Side-chain edits in an antibody Fv against a bacterial cytoplasmic protein

The target was a bacterial cytoplasmic protein, or possibly one domain of it, and its binding site lay mostly on helices, with a loop near the C-terminus at one edge.

Target sequence: MFKDKTVAAEISALMLEIGAKLDNSVSLVQKSCDESELNTYRSAVGEIMGRMLIDIMNPIYKQHSELKPEQLS

Starting Fv: VH: EVQLVESGGGLVQPGGSLRLSCAASGFTFSDYDMNWVRQAPGKGLEWVSWILKDIDKIYYADSVKGRFTISRDNAKNSLSLQMNSLRDEDTAVYYCARAFTFHNLYLMDVWGQGTTVTVSS VL: DIQMTQSPSSVSASVGDRVTITCRASQGINHFLAWYQQKPGKAPKFLIYAGVILLSGVPSRFSGSGSGTDFTLTISSLQPEDFATYYCLQTLRTPLTFGGGTKVEIK

Structure prediction before any mutation:
């Protein structure tokens, strides 16, 4: 996805920033809420974040492997 | 090099106790959640326990709850599993594994080579 | 708890064969599925996350597919180093649960 590396890099950075904020929200619920609320919230957020990763980020990294976060390498 | 090394396995009688350790190196230990996963001889993998990086939550499999205690010392880069009231079915290779969250996925990416616990009369 | 049912329990195959392993969750797990490879006497090796994404360094003959409850690991052309036991793992909620494993053996 995105032939232009500058566009790919900007969108990847945006996806990583949004992902980190959403991960922090799940962490808050994990630490502060009961298991039922965590299960409901994590499932809902997981659908959103799975789509971001599979449909946007992974296609970017297949074309621009240098943009892939070190943790996933 | 990211590395996890388990120790403390051995032979113990039913009802006995054993303490496992996992030494971490090559990464910032306090940034990662830690898990114990075990494998009985000839059997599949079984998750045992999960401790968050800041120790706010701890989870146990029902089969070990009340008998096992997971703990970590972030200053010493070490993970521990205190095992009490051991049973024959606790016989397994015990792995420690680090984990992190990425896009809500929980990724156990690096595992130790395991330490063997045998519970036998 | 979420049970993971993995099939077949074993498969006997030749080098060059296409091998397919399935994993079924007892309830929907979105994309919270990982695949691991384990060789005798060794720790599991992480292969695939989100059901479909290969880790770096994993050969392209490996692929994952599926979402929700039904997931598949495929080896398009089996190589000698691929003889191992394969496990799926769900990470949506505790207890984290592995499938029972699929042993891929030389025919």
């Amino acid at each position: 996805m995105f032939k232009d590396k500058t566009v790919a890099a900007e969108i990847s950075a945006l996806m990583l920033e949004i992902g980190a904020k959403l991960d922090n929200s799940v962490s808050l619920v994990q630490k502060s809420c009961d298991e039922s609320e965590l299960n409901t919230y994590r499932s809902a957020v997981g659908e959103i974040m799975g789509r971001m990763l599979i449909d946007i980020m992974n296609p970017i990294y297949k074309q621009h492997s240098e943009l892939k976060p070190e943790q996933l390498s | 090099e990211v590395q996890l090394v388990e120790s403390g396995g051995g032979l113990v009688q039913p009802g006995g106790s054993l303490r496992l350790s996992c030494a971490a190196s090559g990464f910032t230990f306090s940034d990662y959640d830690m898990n114990w996963v075990r494998q009985a001889p000839g059997k599949g993998l079984e998750w045992v326990s999960w401790i968050l990086k800041d120790i706010d939550k701890i989870y146990y499999a029902d089969s070990v709850k009340g008998r096992f205690t997971i703990s970590r010392d972030n200053a010493k880069n070490s993970l521990s599993l205190q095992m009490n009231s051991l049973r024959d079915e606790d016989t397994a290779v015990y792995y420690c594994a680090r984990a992190f969250t990425f896009h809500n996925l929980y990724l156990m990416d690096v595992w130790g080579q395991g330490t063997t616990v045998t519970v036998s009369s | 708890d979420i049970q993971m049912t993995q099939s077949p329990s074993s498969v006997s195959a030749s080098v060059g064969d296409r091998v397919t392993i399935t994993c079924r969750a007892s309830q929907g797990i979105n994309h919270f599925l990982a695949w691991y490879q384990q060789k005798p006497g060794k720790a599991p090796k992480f292969l695939i996350y989100a059901g479909v994404i290969l880790l770096s360094g994993v050969p392209s003959r490996f692929s994952g597919s599926g979402s929700g409850t039904d997931f598949t690991l495929t080896i398009s052309s089996l190589q000698p180093e691929d003889f191992a036991t394969y496990y799926c793992l769900q990470t949506l909620r505790t207890p984290l649960t592995f499938g029972g494993g699929t042993k891929v053996e030389i025919k």

All structures were computed, and every statement about binding is a prediction from them, not a measurement. The prefixes H: and L: mark the antibody's heavy and light chains, and residues without a prefix belong to the target. Numbering is sequential along each chain.

In the starting model, CDR-H3 reached across L16, D23, R42 and M49, while CDR-H2 met Q30 and K31. The light chain lay against S43, G46, L53 and I54, and its CDR-L3 backbone hydrogen-bonded to R42. Each step was built on, and compared with, the best design so far, called the baseline.

Step 1. L:V52L/L:S56N was predicted to leave the stability of the complex about unchanged. In CDR-L2, leucine rested against I54 as valine had. The asparagine stayed against S73 and added hydrogen bonds to it and to K68, but such bonds at an interface's edge may merely replace bonds to water. The starting design remained the baseline.

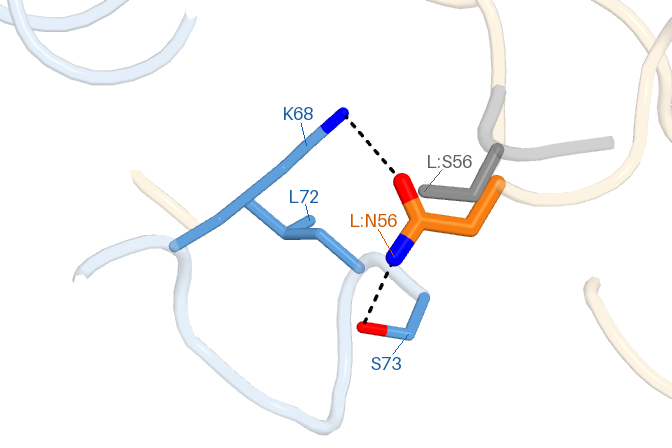
L:S56N is shown with the old side chain in gray, the new one in orange, and target residues K68, L72 and S73 in blue. Dashes in these pictures mark polar contacts in a single prediction; the description keeps to bonds found in a majority of the models.

Step 2. The Fv with L:I53V/L:T94N was expected to bind less avidly than the baseline. Valine, one carbon smaller than isoleucine, kept the CDR-L2 contact with N58 but no longer reached L53. Position L:94 in CDR-L3 only grazed E35 with either residue, and H:H103 lost contact with M52. Reduced hydrophobic packing was a plausible cause, and both edits were dropped.

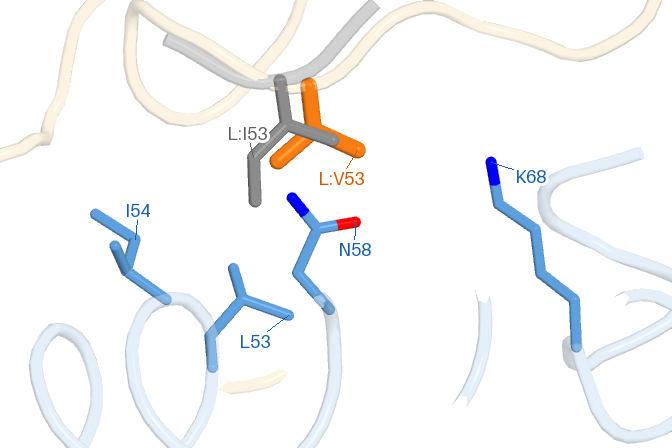
L:I53V is shown with target residues L53, I54 and N58.

Step 3. Swapping in H:N104E/L:H31W gave a weaker predicted binder. In CDR-H3, glutamate traded asparagine's side-chain hydrogen bonds with R42 for a salt bridge, but also brought its negative charge close to D23. The CDR-L1 tryptophan kept histidine's contact with I54 and added G50 and R51, while H:L52 came away from Q30 and K31. Repulsion from D23 may have outweighed the gains. Neither edit was kept.

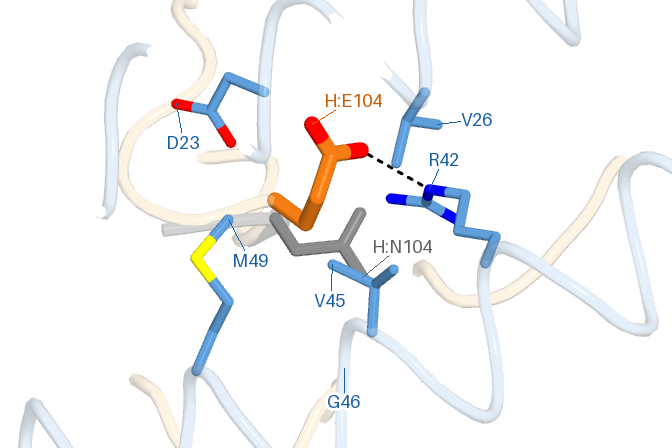
H:N104E is shown among target residues D23, V26, R42 and M49.

Step 4. The predicted affinity of H:H103F/L:N30I came out ahead of the baseline. In CDR-H3, phenylalanine gave up histidine's hydrogen bond to the M15 backbone, kept G19, M49, M52 and M57, and added L16 and L53. A nonpolar ring probably suited these leucines and methionines better. In CDR-L1, isoleucine exchanged a hydrogen bond to the S43 backbone for packing against S43 and E47. Their contributions could not be separated, and both edits entered the baseline.

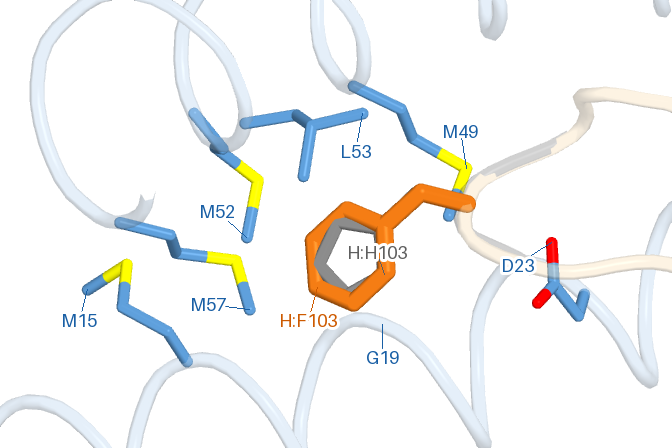
H:H103F is shown among target residues M15, G19, M49, M52, L53 and M57.

Step 5. H:Y106E left the modelled complex about as stable as before. This CDR-H3 tyrosine had only brushed R42, and glutamate made no lasting target contact despite its complementary charge. Nearby loop residues gained contacts with D23, L53 and L72, while H:D56 lost its salt bridge to K31, shifts that may have offset one another. The baseline stood.

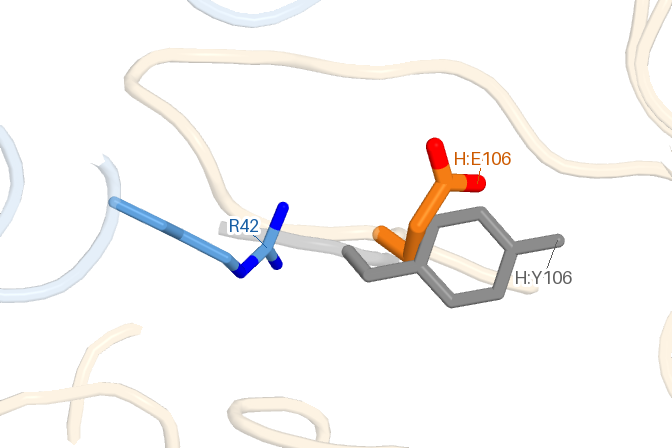
H:Y106E is shown with target residue R42.

Step 6. With H:F102W/L:I30R, the Fv was predicted to bind less tightly than the baseline. The CDR-H3 tryptophan kept L16 and L72 and reached L53 and M57, but lost P69. The CDR-L1 arginine added hydrogen bonds to S43 and a salt bridge to E47, while the bridge between H:D56 and K31 disappeared. The larger side chains may have disturbed the overall fit despite their new contacts. Both were discarded.

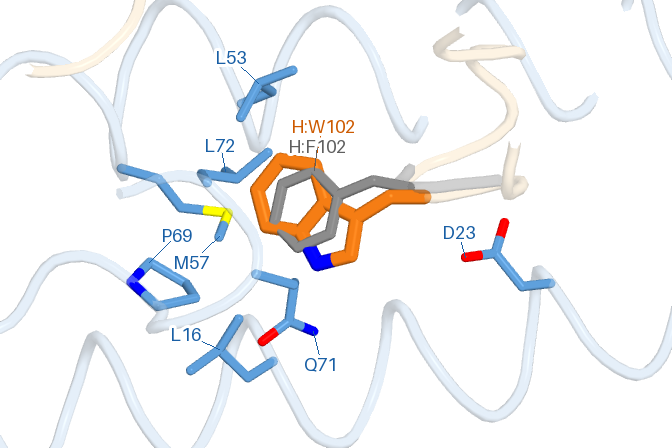
H:F102W is shown with target residues L16, L53, M57, P69 and L72.

Step 7. Introducing H:T101Y/L:S56I was expected to make the Fv a weaker binder. In CDR-H3, threonine had scarcely met D23, whereas tyrosine hydrogen-bonded to Q30. In CDR-L2, isoleucine stayed against S73 and replaced serine's hydrogen bond to K68 with packing. These contacts did not clearly explain the decline, and the baseline was retained.

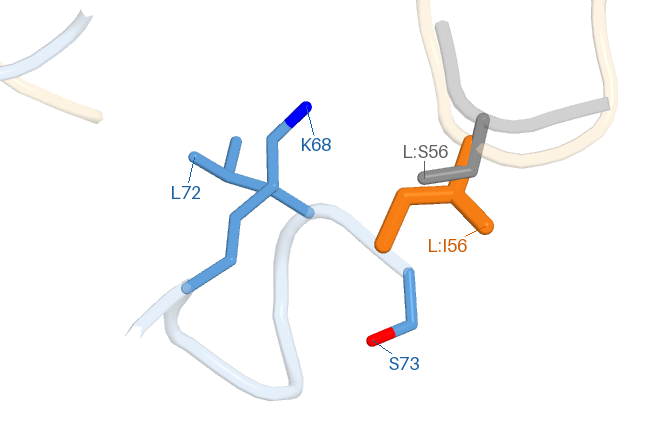
L:S56I is shown beside target residues K68, L72 and S73.

Step 8. The computed affinity of L:I30S/L:R93S fell behind the baseline. Serine at L:30 hydrogen-bonded to E47 but lost isoleucine's packing against S43 and E47. In CDR-L3, arginine had rested on N39, whereas serine only skimmed N39 and R42. L:A50 also lost contact with I54. Shortening both side chains probably left the light chain less closely fitted, and the pair was set aside.

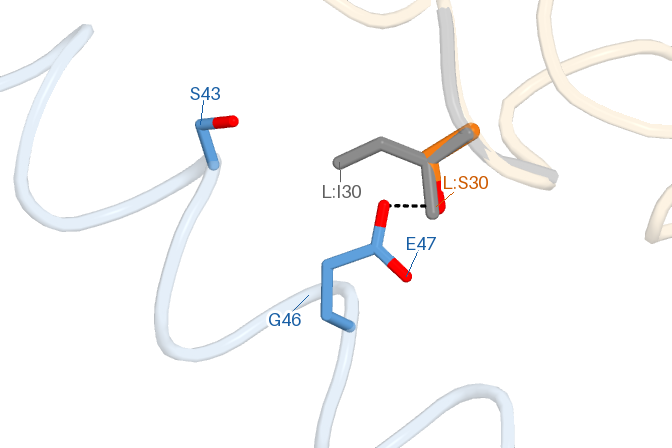
L:I30S is shown with target residues S43, G46 and E47.

Step 9. L:Y49W/L:T91D was predicted to neither stabilize nor destabilize the complex appreciably. The framework tryptophan kept tyrosine's contact with L72 and added L53, while L:S56 lost its hydrogen bond to K68. In CDR-L3, aspartate formed no salt bridge with R42 and held it through the backbone as threonine had, which may explain the tolerance. Neither edit was adopted.

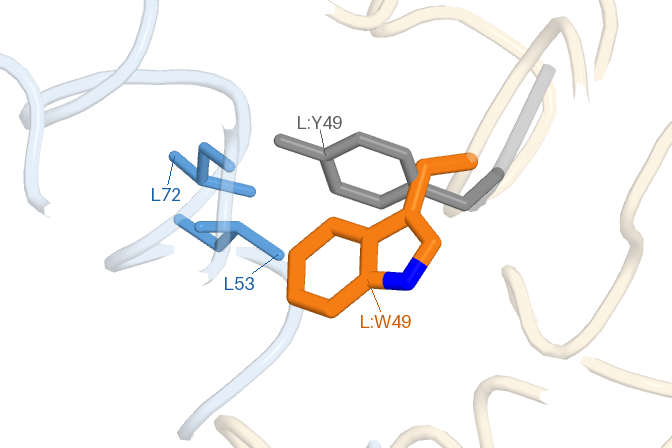
L:Y49W is shown with target residues L53 and L72.

Step 10. The Fv with H:N104G/L:I30N was expected to bind about as avidly as the baseline. Glycine lost asparagine's side-chain contacts with R42 but preserved the backbone hydrogen bonds to D23 and R42, suggesting that the main chain did much of the work here. The restored L:N30 again bonded to the S43 backbone in place of isoleucine's packing. New CDR-L2 contacts with K68 and L72 may have compensated for any loss. The baseline was unchanged.

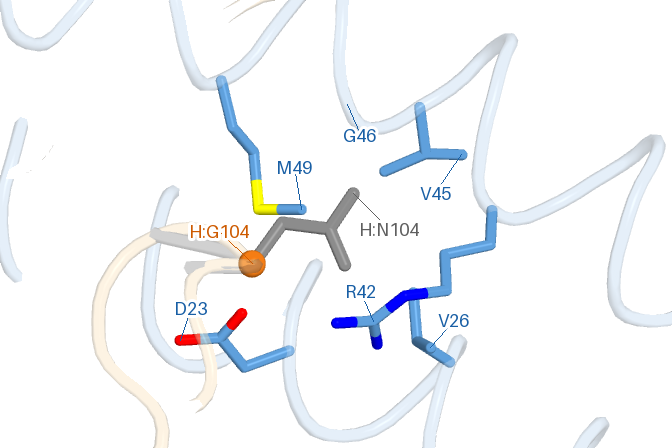
H:N104G is shown among target residues D23, R42, G46 and M49.

Step 11. Swapping in H:W50Y/L:S56L gave a predicted binder of similar strength. The CDR-H2 tryptophan had made only glancing contact with Q30, and tyrosine made none that persisted. Nearby, H:D56 lost its salt bridge and H:Y59 its hydrogen bond, while H:K57 gained a bond to the Q30 backbone. Leucine at L:56 kept S73 but lost the bond to K68, which the L:L54 backbone took up. The exchanges apparently balanced, and neither edit was kept.

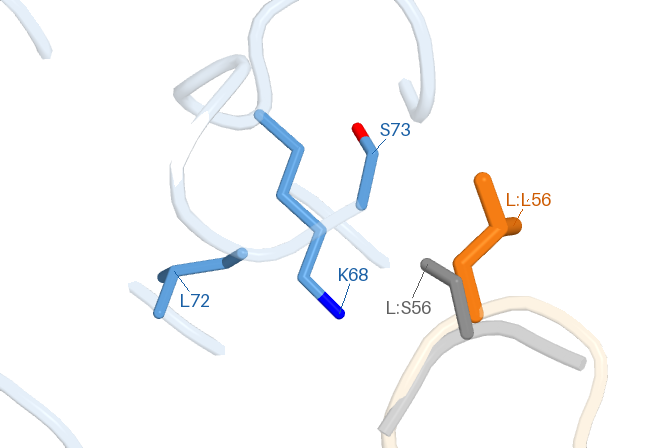
L:S56L is shown near target residues K68, L72 and S73.

Step 12. The predicted affinity of L:S56T came out about even with the baseline. Threonine retained a hydroxyl group and reproduced serine's hydrogen bond to K68 and contact with S73. Its extra methyl group found no new partner, and H:N104 stopped packing against R42. Serine stayed in the baseline.

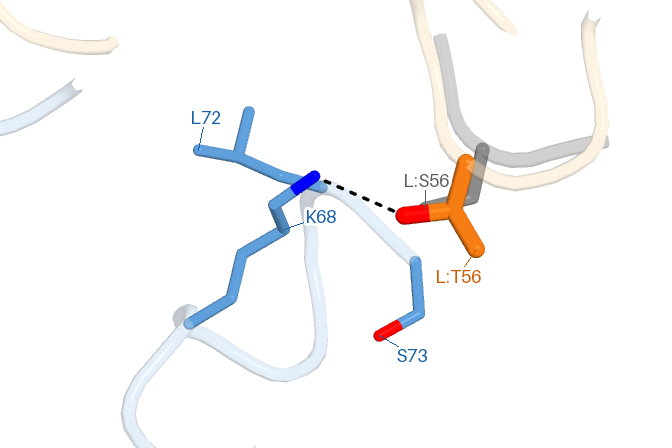
L:S56T is shown with target residues K68, L72 and S73.

Step 13. H:A99S/H:Y106I was predicted to stabilize the complex. Neither alanine nor serine at H:99 made sustained contact with the target, and isoleucine at H:106 only brushed R42, as tyrosine had. Elsewhere, the hydrogen bond to K68 passed from L:S56 to the L:L54 backbone. Direct contacts did not explain the gain, although these residues flanked the binding tip of CDR-H3 and may have influenced its shape. Both edits were carried forward.

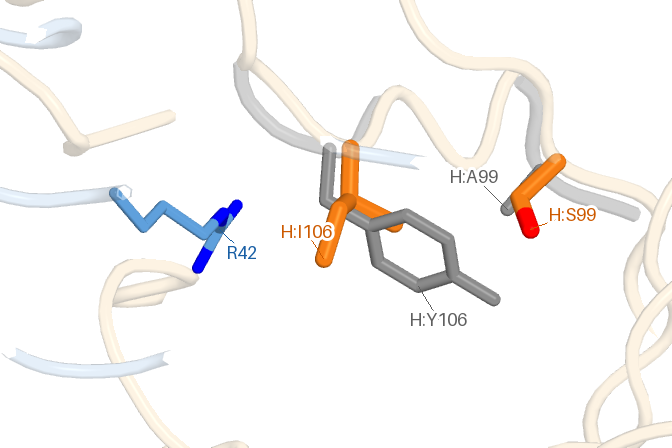
H:A99S and H:Y106I are shown with target residue R42.

Step 14. The Fv carrying H:Y32W/H:F102L was expected to bind less avidly than the new baseline. In CDR-H1, tryptophan lost tyrosine's faint contact with Q71. In CDR-H3, leucine kept L72 and met Q71 but gave up L16 and P69, suggesting that it could not span the nonpolar patch covered by phenylalanine. Both edits were dropped.

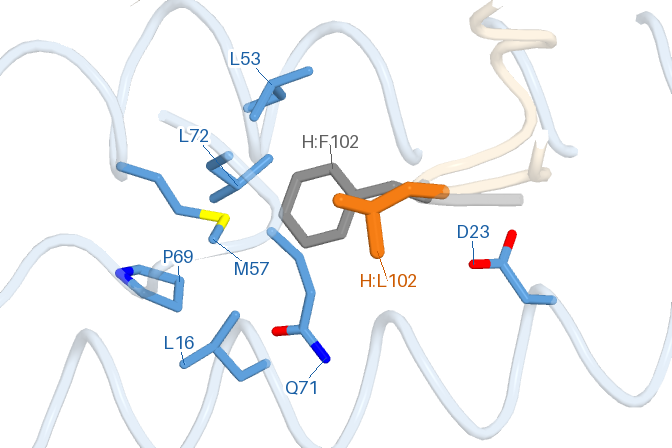
H:F102L is shown with target residues L16, P69, Q71 and L72.

Step 15. Swapping in L:F32H made the Fv a stronger predicted binder. This CDR-L1 phenylalanine had lain against R42 and G46, and histidine kept only G46. H:N104 meanwhile lost its packing and one hydrogen bond with R42 and settled against G46 and M49. The gain belonged to this single edit, perhaps because a smaller, more polar ring let the neighboring CDR-H3 sit better. It joined the baseline.

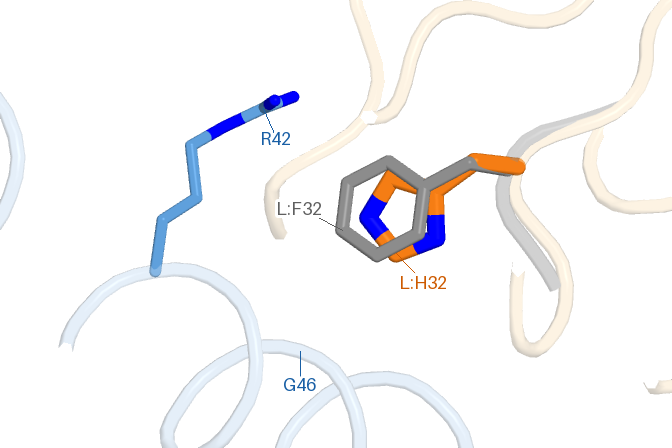
L:F32H is shown beside target residues R42 and G46.

Step 16. The computed affinity of H:F102L/L:T91Y came out behind the baseline. Leucine again exchanged L16 and P69 for Q71, while tyrosine at L:91 preserved the backbone hydrogen bond to R42. Other contacts shifted both ways, with H:L105 gaining L53 and L:L54 losing K68. A second decline with a different partner edit pointed toward H:F102L, though it was never tested alone. Neither edit was retained.

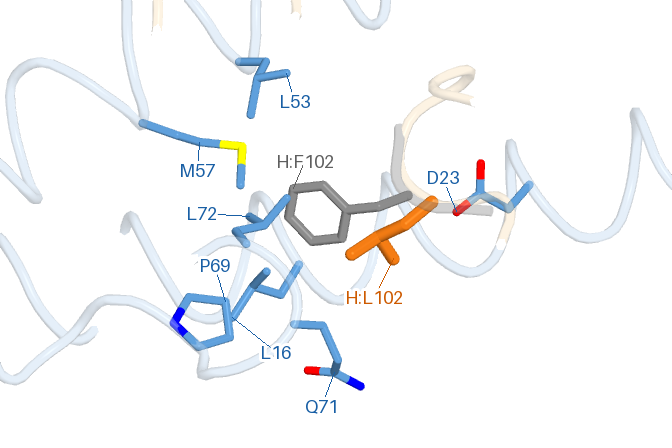
H:F102L is shown among target residues L16, M57, P69, Q71 and L72.

Step 17. H:F100W/L:I53L left the predicted stability of the complex about the same. The CDR-H3 tryptophan kept phenylalanine's contact with Q71 and added L72, to no evident benefit. In CDR-L2, leucine matched isoleucine's contacts with both L53 and N58, unlike the smaller valine of step 2, consistent with a need for reach at this position. The baseline stood.

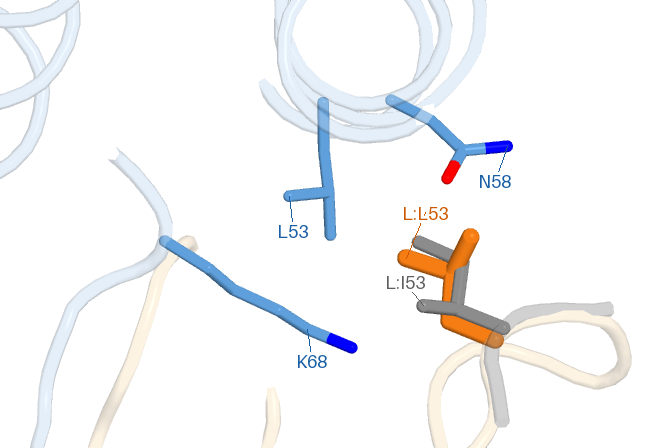
L:I53L is shown with target residues L53, N58 and K68.

The best design was therefore that of step 15, which carried H:A99S/H:H103F/H:Y106I/L:N30I/L:F32H. It was predicted to bind far better than the starting Fv, and its interface was modelled with confidence.

Final Fv: VH: EVQLVESGGGLVQPGGSLRLSCAASGFTFSDYDMNWVRQAPGKGLEWVSWILKDIDKIYYADSVKGRFTISRDNAKNSLSLQMNSLRDEDTAVYYCARSFTFFNLILMDVWGQGTTVTVSS VL: DIQMTQSPSSVSASVGDRVTITCRASQGIIHHLAWYQQKPGKAPKFLIYAGVILLSGVPSRFSGSGSGTDFTLTISSLQPEDFATYYCLQTLRTPLTFGGGTKVEIK

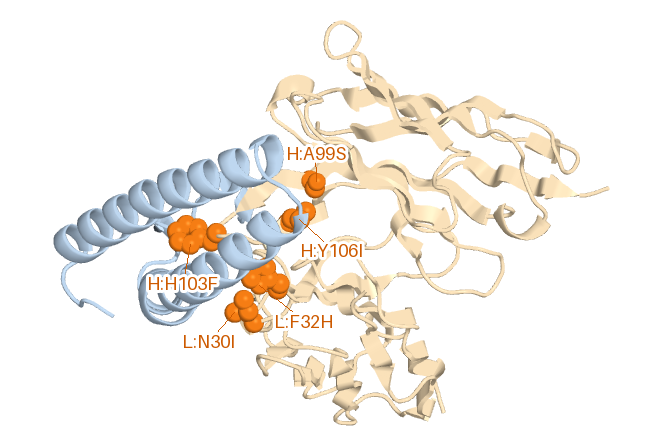
The final complex is shown with the target in pale blue, the Fv in pale orange, and the side chains that differ from the start as orange spheres.

Against this target, the predictions favored an interface centered on a hydrophobic CDR-H3, with phenylalanine at H:103 among L16, M49, M52, L53 and M57, and another at H:102 spanning L16, P69 and L72. The charged D23 and R42 were held largely by backbone hydrogen bonds from H:103, H:104, L:91 and L:92, while the aspartates at H:54 and H:56 paired with K31. Serine at H:99 and isoleucine at H:106 were favored as a pair despite little direct contact.

On the light chain, the predictions favored histidine over phenylalanine at L:32, and a side chain at L:53 large enough to reach the target's L53, such as isoleucine or leucine. Isoleucine suited L:30, although asparagine appeared in a comparable variant, and no variant at L:56 improved on serine. The changes to avoid, all inferred from paired edits, were a negative charge at H:104 beside D23, shortening L:53, trimming L:30 and L:93 together, and replacing H:F102 with leucine or tryptophan, both of which lost P69.